# A helical minibinder on a leucine-rich repeat surface

The target is a leucine-rich repeat domain-containing protein, possibly a single domain of it: MVNAQKYIENNFSKDDRKTNASNKDLVGSLGLSEYSDLEELIIESNQITNLIFSEKNKNITKIEAYDNQLTDLNFLINLPNPEKLKWLGVYQNQITSNDLEVLSPFVNCEMLSIGKNNINGHSSSLRYWTSLKRLDL

The starting binder is a 78-residue minibinder: MSEEERELVREFEEAKDEVIEEVREAGKTGDEEANEAADESVDELVDELFEAKKTASPEVREILRLFVSAVLYARAKR

Predicted structure:
């Protein structure tokens, strides 16, 4: 097992626009607040339990976190420019939610994959997001 | 990439294309049973892809990651 924060800090520059740390046996919480130029985060197939963004993460366009241990979507609340997010992949995590209202700001998201989680939200909530073009449950 | 790895990738690529075609055809017809079968095919293939990635080399792992994305994209597009 590899500490996710330590791995990212040791292998990527804070000026990087893309980080691909898939299949690195990463565990724990991953804070990305200082990666202000980051556009694409690819961390699929790890054991990451939490993501932490901040107002500095103004350029995020893609989050691909399939096959991890995320428990909620609250990390999305802190993204300052949600209209830039085109791709959100959290298929096969441990996300539990009674509704998906946290997704409402992501009006330009073209790919949303949230299947194989513990989501009890209504499909009608997803139809509310008419600009959301791709949905995988 | 070894010959074994090339064959593995080739087999998964063929499976990916078959599942994507199944999803597209089911979506065109609107047949509930066909869409349910396609959804199961997607989940089964993704499970196999995730398992194969665990022991794959970095090059193969990235290719299989892209196959996962393609299959999930096709289902979401339906």
């Amino acid at each position: 097992m590899v500490n996710a924060q330590k791995y990212i800090e040791n292998n990527f520059s804070k000026d990087d626009r893309k980080t691909n740390a898939s299949n690195k046996d990463l565990v724990g919480s991953l804070g990305l607040s200082e990666y202000s130029d980051l556009e694409e985060l690819i961390i699929e197939s790890n054991q990451i339990t939490n993501l932490i963004f901040s107002e500095k993460n103004k350029n995020i366009t893609k989050i691909e976190a399939y096959d991890n241990q995320l428990t909620d979507l609250n990390f999305l609340i802190n993204l300052p420019n949600p209209e830039k997010l085109k791709w959100l992949g959290v298929y096969q995590n441990q996300i539990t939610s009674n509704d998906l209202e946290v997704l409402s700001p992501f009006v330009n998201c073209e790919m949303l994959s949230i299947g194989k989680n513990n989501i009890n939200g209504h499909s009608s909530s997803l139809r509310y997001w008419t600009s959301l073009k791709r949905l995988d449950l | 990439m070894s010959e074994e790895e090339r064959e593995l990738v080739r087999e998964f690529e063929e499976a990916k294309d078959e599942v994507i075609e199944e999803v597209r055809e089911a979506g065109k017809t609107g047949d509930e049973e066909a869409n349910e079968a396609a959804d199961e095919s997607v989940d089964e293939l993704v499970d196999e892809l995730f398992e194969a990635k665990k022991t794959a080399s970095p090059e193969v792992r990235e290719i299989l990651r892209l196959f996962v994305s393609a299959v999930l994209y096709a289902r979401a597009k339906r």

The site spans the target's strands and loops. It offers aromatic side chains (Y66, W87, Y91), nonpolar ones (I42, M111), acids (E44, E64, D67, D136) and bases (K62, K116, R134). The binder meets it with helices 2 and 3.

All structures and binding outcomes here come from computation, not from measurement. Each step makes one mutation in the current lead, the top design up to that point, and is compared with it.

## Helix 1 and the C-terminal half of helix 3

What does E4A do in the binder's helix 1? It performs on a par with the starting design in silico. Neither the glutamate nor the alanine keeps up any contact with the target, so removing this charge probably matters little to the interface. The starting design remains the current lead.

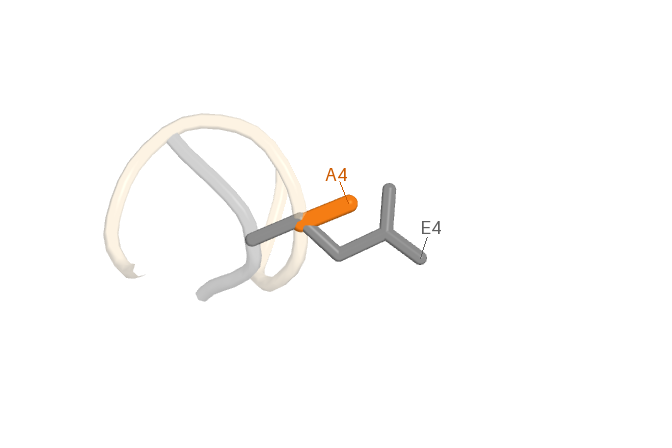
E4A, with the old side chain in gray and the new one in orange; target residues, blue in these close-ups, are too far away to be drawn. Dashes in these pictures mark polar contacts in a single prediction; the text follows the consensus of the predictions, so the two can differ.

How does V68L fare in helix 3? The mutant underperforms the current lead in silico. V68 rests against the target's Y66, whereas the leucine version cannot be placed on the target reliably. Leucine is just as nonpolar but reaches farther, so the space beside this ring may suit only a compact side chain. Valine stays.

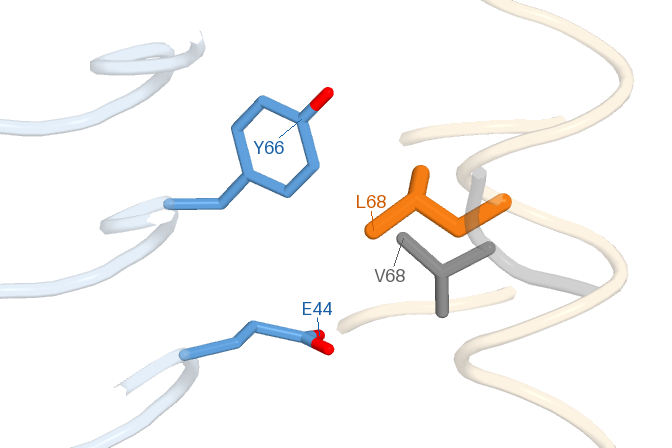
V68L beside the target's E44 and Y66.

What happens with R75Q, near the end of helix 3? In silico, it outperforms the current lead. Arginine forms a salt bridge with the target's D136, while glutamine has no lasting contact in this model, and the binder's A76 also loses touch with the target's R134. These losses do not explain the gain, though an exposed salt bridge can be worth little once water is displaced and a long side chain is held still. R75Q is carried forward.

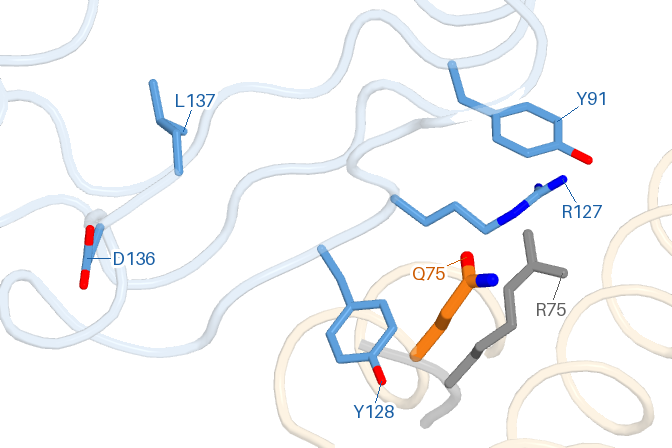
R75Q with the target's Y91, R127, Y128, D136 and L137.

And A76Q, at the next position? This mutation underperforms in silico. Alanine touches the target's M111. Glutamine keeps that contact, reaches L112 and L132, and hydrogen-bonds to the backbone of L112, while the binder's K77 gains a hydrogen bond to the backbone of the target's E110. The added contacts do not account for the result, but fitting a larger polar group here may cost more than it returns. Alanine is retained.

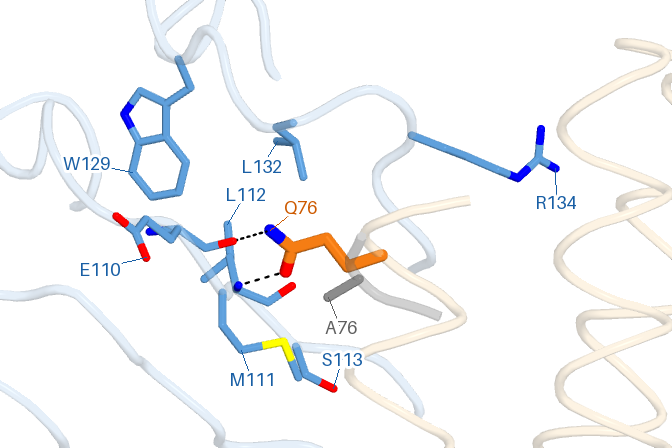
A76Q among the target's E110, M111, L112, L132 and R134.

## The middle of the interface

What comes of S69K, midway along helix 3? It underperforms the current lead by a wide margin in silico. Serine hydrogen-bonds to the target's E64, and with lysine no dependable binding arrangement emerges. A positive charge might seem a natural partner for that glutamate, but lysine is probably too long for a spot that serine already bridges. The mutation is dropped.

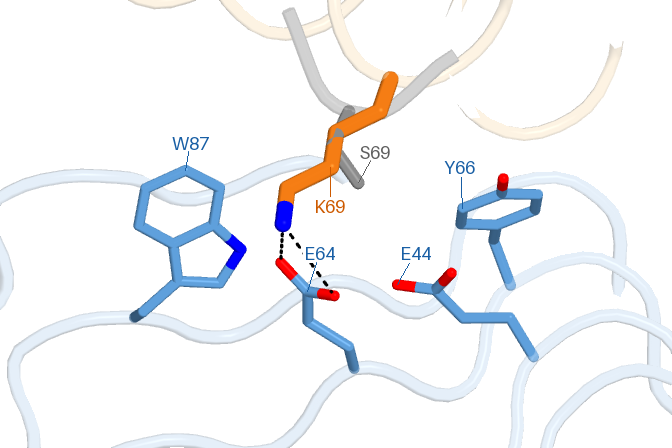
S69K near the target's E44, E64, Y66 and W87.

How does L72V compare, one turn farther along helix 3? In silico, it heavily underperforms. L72 lies against the target's Y66 and Y91, and the valine mutant has no well-defined position on the target. Valine is shorter and less favorable in a helix, so it may fail to reach across both rings. The current lead keeps its leucine.

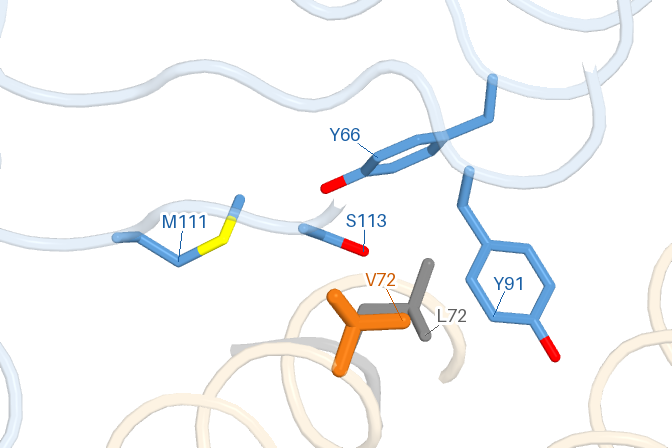
L72V with the target's Y66, Y91, M111 and S113.

What about L72Y at the same position? Tyrosine also underperforms by a large margin in silico. The leucine's fit against the target's Y66 and Y91 gives way to an uncertain complex. Aromatic rings can pair well, but this one is bulky and rigid, and may crowd the two already there. It is not adopted.

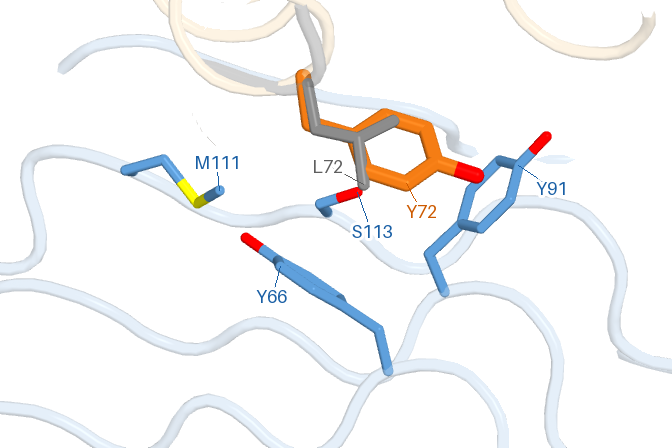
L72Y laid onto the current lead's pose, near the target's Y66, Y91, M111 and S113.

Moving to helix 2, what does F50R do? The mutant severely underperforms the current lead in silico. F50 spreads its ring over the target's D67, Y91 and Q92, while the arginine version finds no convincing placement. Although arginine could in principle pair with D67, a flexible, charged chain is probably a poor substitute for a flat, nonpolar face. Phenylalanine remains.

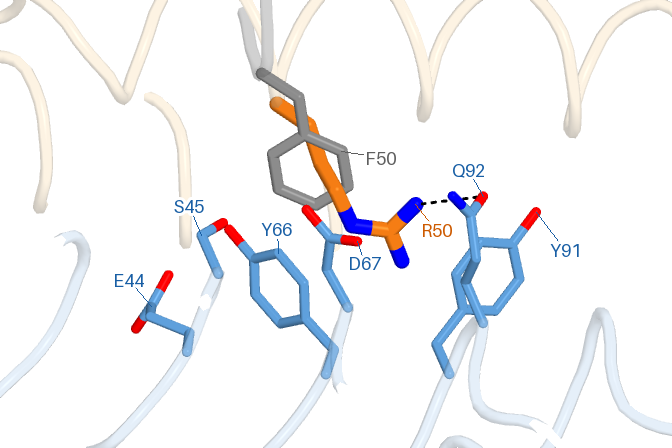
F50R facing the target's E44, Y66, D67, Y91 and Q92.

Back on helix 3, how does L72N perform? It greatly underperforms in silico, and the model no longer settles on how the binder sits. Asparagine branches much as leucine does, but brings a polar amide to the target's Y66 and Y91. Together with the valine and tyrosine results, this suggests that the position needs both leucine's size and its nonpolar character. L72 is kept.

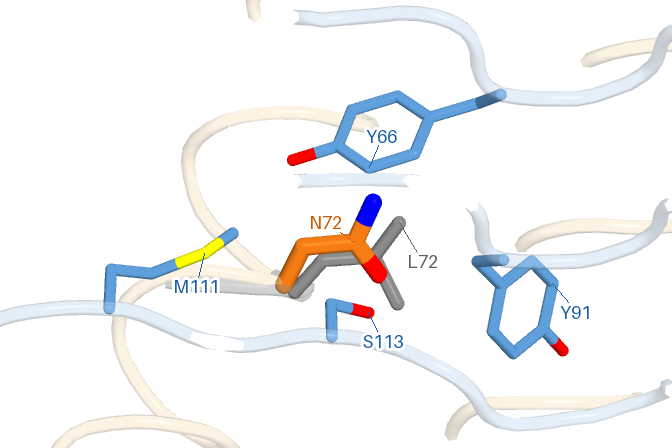
L72N overlaid on the current lead's pose, with the target's Y66, Y91, M111 and S113.

What follows from R65V, earlier in helix 3? The design underperforms the current lead by a long way in silico. R65 runs along the target's I42 and E44 and forms a salt bridge with E64. Valine has neither that reach nor that charge, which may be why its complex cannot be predicted with confidence. Arginine holds its place.

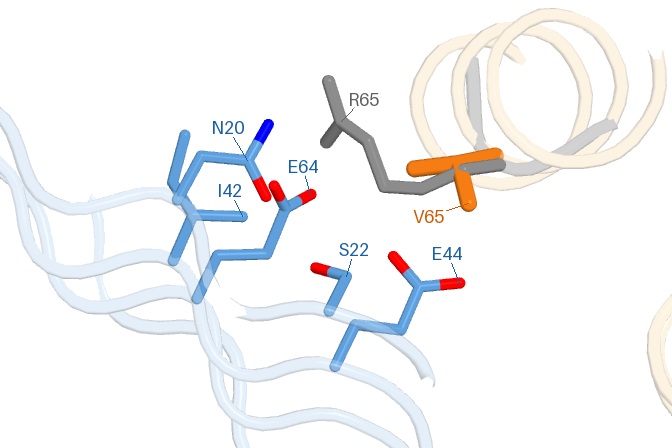
R65V laid onto the current lead's pose, near the target's I42, E44 and E64.

How does the binder respond to F50Y in helix 2? In silico, it markedly underperforms, with a large drop. Tyrosine adds only a hydroxyl to the ring that covers the target's D67, Y91 and Q92, yet the predicted binding mode becomes unreliable. The hydroxyl may lack room, or may be buried without a suitable partner. This mutation is set aside too.

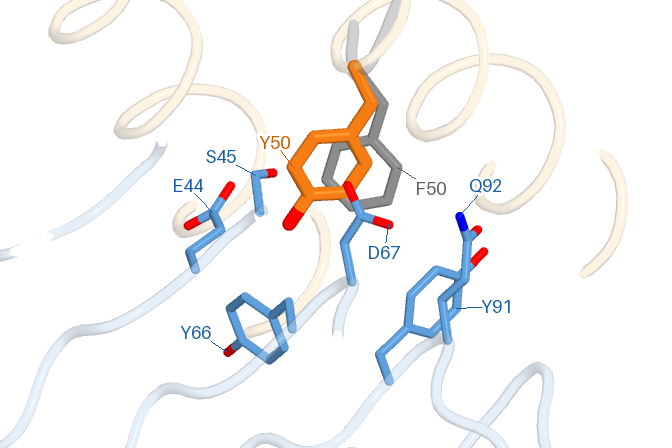
F50Y superimposed on the current lead's pose, with the target's Y66, D67, Y91 and Q92.

## Around the target's W87 and Y91

What is the effect of S69N in helix 3? It outperforms the current lead by a wide margin in silico. Asparagine preserves serine's hydrogen bond to the target's E64 and also settles against W87. The amide seems just large enough to fill the space by the tryptophan while still serving the glutamate, where the much longer lysine presumably does not fit. S69N joins R75Q in the current lead.

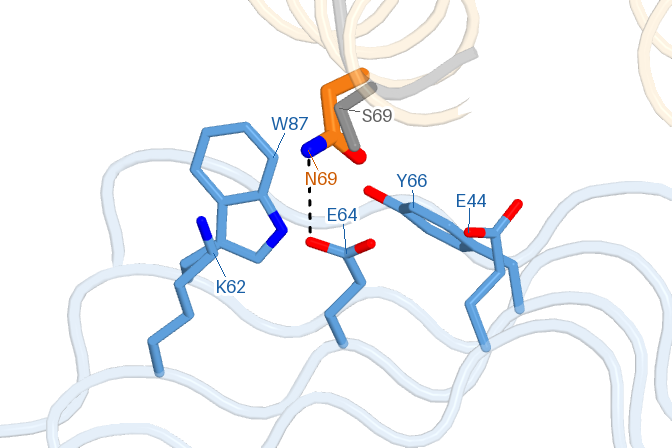
S69N with the target's E44, K62, E64, Y66 and W87.

How does D43Y turn out in helix 2? The mutant outperforms the current lead in silico. Aspartate hydrogen-bonds to the target's Y91 and touches K116. Tyrosine trades that bond for one to D136 and lies against Y91, K116 and D136. The gain plausibly comes from a ring that covers more surface and carries a hydrogen-bond donor at its tip. D43Y is carried forward with the other two mutations.

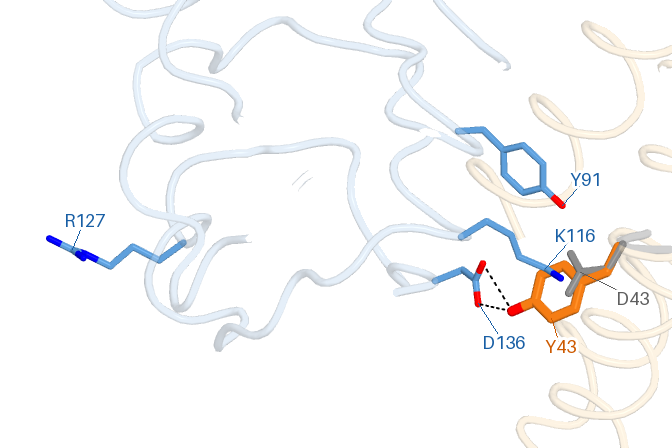
D43Y beside the target's Y91, K116, R127 and D136.

What does F50I do, two turns along the same helix? It underperforms drastically in silico. In the current lead, F50 contacts the target's E44, Y66, D67, Y91 and Q92, but isoleucine reaches only Y66 and D67.

The effects spread. The binder's K53 and Q75 lose hydrogen bonds to the target's N23 and D136, respectively, and L72 comes away from Y66. The binder's D47 gains a hydrogen bond to Y91 and its K54 a salt bridge with D67, while its R61 comes close to the target's like-charged K24. Along with the arginine and tyrosine results, this suggests that the patch needs a broad, unsubstituted ring. F50 stays.

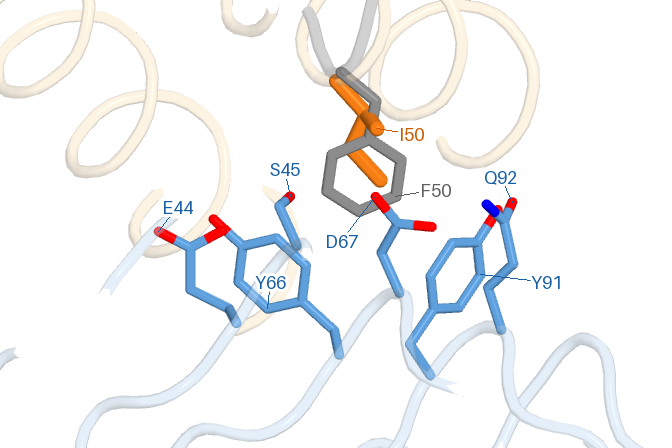
F50I against the target's E44, Y66, D67, Y91 and Q92.

And V46L, also in helix 2? By a large margin, it underperforms the current lead in silico. Both side chains touch the target's Y91, but with leucine the binder's K53 loses its hydrogen bond to the target's N23, and Q75 loses the one it has by now formed with D136. These lie on opposite sides of the site, so the extra bulk may shift the whole binder. Valine is retained.

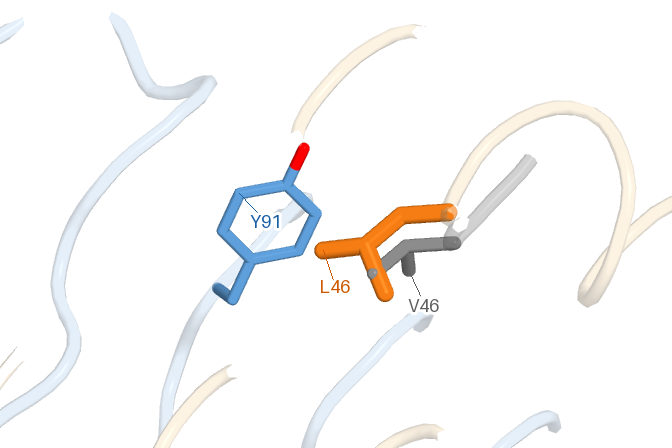
V46L next to the target's Y91.

## Along helix 3

What happens with R65K? The mutant strongly underperforms in silico, by a wide gap. Arginine lies along the target's I42 and E44 and pairs with E64, despite the positive K62 nearby. Lysine keeps the charge, yet leaves the binder's placement in doubt. Since valine also fares poorly, the position probably depends on arginine's reach and its flat guanidinium group, which can donate several hydrogen bonds. R65 remains.

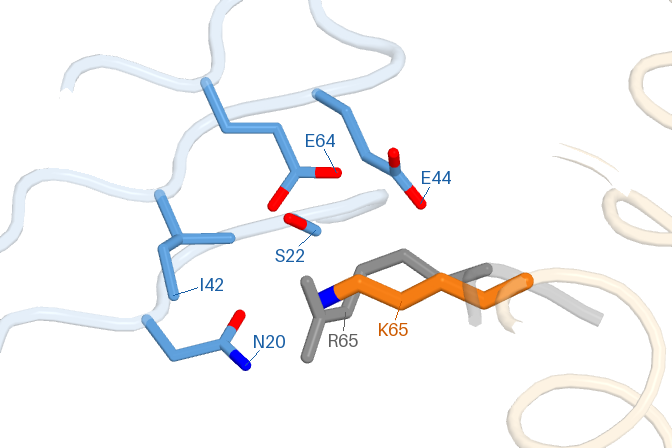
R65K with the target's N20, S22, I42, E44 and E64.

How does Y73F compare? It roughly matches the current lead in silico. Either ring sits against the target's W87 and M111, so the hydroxyl appears to add little at this stage. With no gain from the change, the current lead keeps tyrosine.

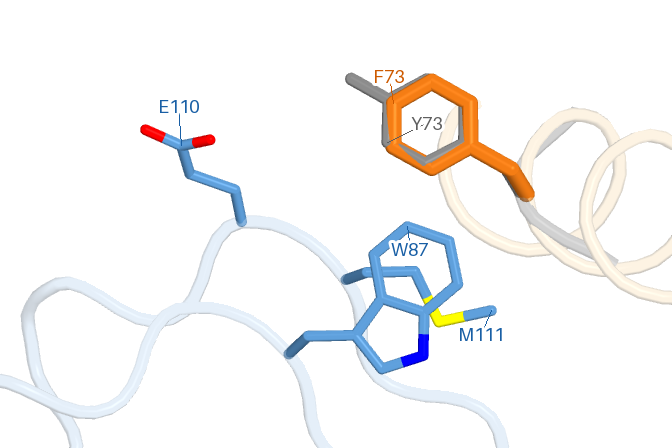
Y73F beside the target's W87, E110 and M111.

What about Y73I at that position? In silico, it underperforms by a large margin. Tyrosine's contacts with the target's W87 and M111 are replaced by a complex too uncertain to interpret. Because phenylalanine is tolerated, the likely requirement is a flat aromatic surface, which the shorter, branched isoleucine cannot supply. The mutation is discarded.

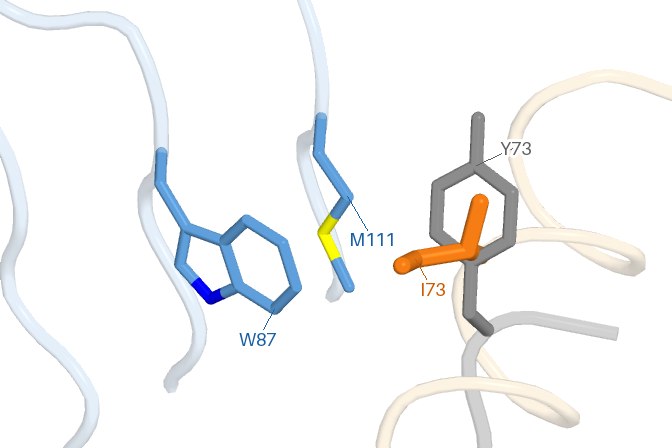
Y73I near the target's W87 and M111.

What does E62I do near the start of helix 3? It heavily underperforms the current lead in silico. Glutamate only grazes the target's N20, and isoleucine makes no sustained contact, so local interactions explain little.

Elsewhere, the binder's N69 gains a hydrogen bond to the target's Y66, while its E32 and N35 lose a salt bridge and a contact, respectively, with the target's R134. The binder's D39 also moves away from the like-charged D136. A nonpolar, beta-branched residue here may disturb the helix or the way the binder sits. Glutamate is kept.

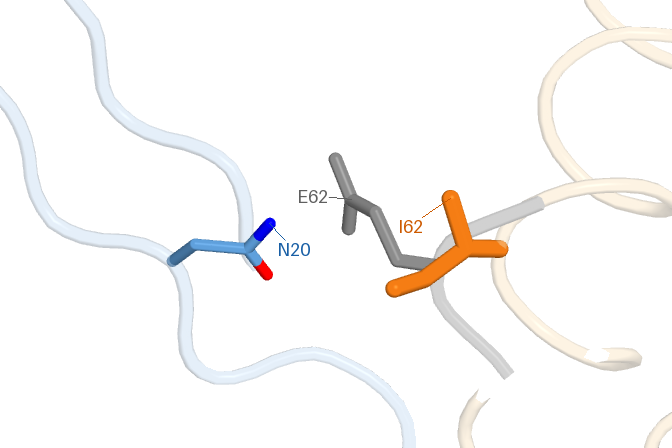
E62I near the target's N20.

## The whole interface

The best design overall carries D43Y, S69N and R75Q. It far outperforms the starting design in silico, and its interface is predicted with confidence.

Its sequence is: MSEEERELVREFEEAKDEVIEEVREAGKTGDEEANEAADESVYELVDELFEAKKTASPEVREILRLFVNAVLYAQAKR

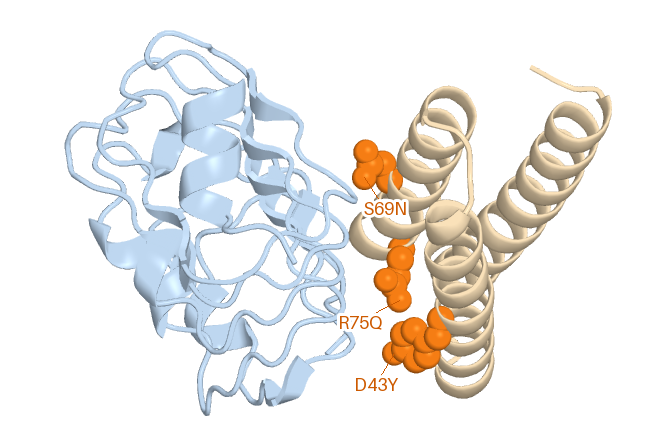
The final complex, with the target in pale blue, the binder in pale orange and the side chains that differ from the start as orange spheres.

The predictions favor a closely fitted nonpolar core over the target's Y66 and Y91. On the binder, that means phenylalanine at 50, leucine at 72 and compact valines at 46 and 68. An aromatic ring at 73, either tyrosine or phenylalanine, covers the target's W87 and M111.

Around this core, they favor arginine at 65 and asparagine at 69, both engaging the target's E64, with the asparagine also touching W87. Near the target's D136, tyrosine at 43 and glutamine at 75 are preferred to the original charged residues. Alanine at 76 and glutamate at 62 are worth keeping, though their contacts alone do not show why.

The models argue against enlarging the valines, reshaping or adding polarity to F50 and L72, and removing the ring at 73. They also disfavor lysine at 65 or 69, even with an acid close by. On this target, predicted binding seems to depend more on the exact fit of each side chain than on added contacts or matching charges.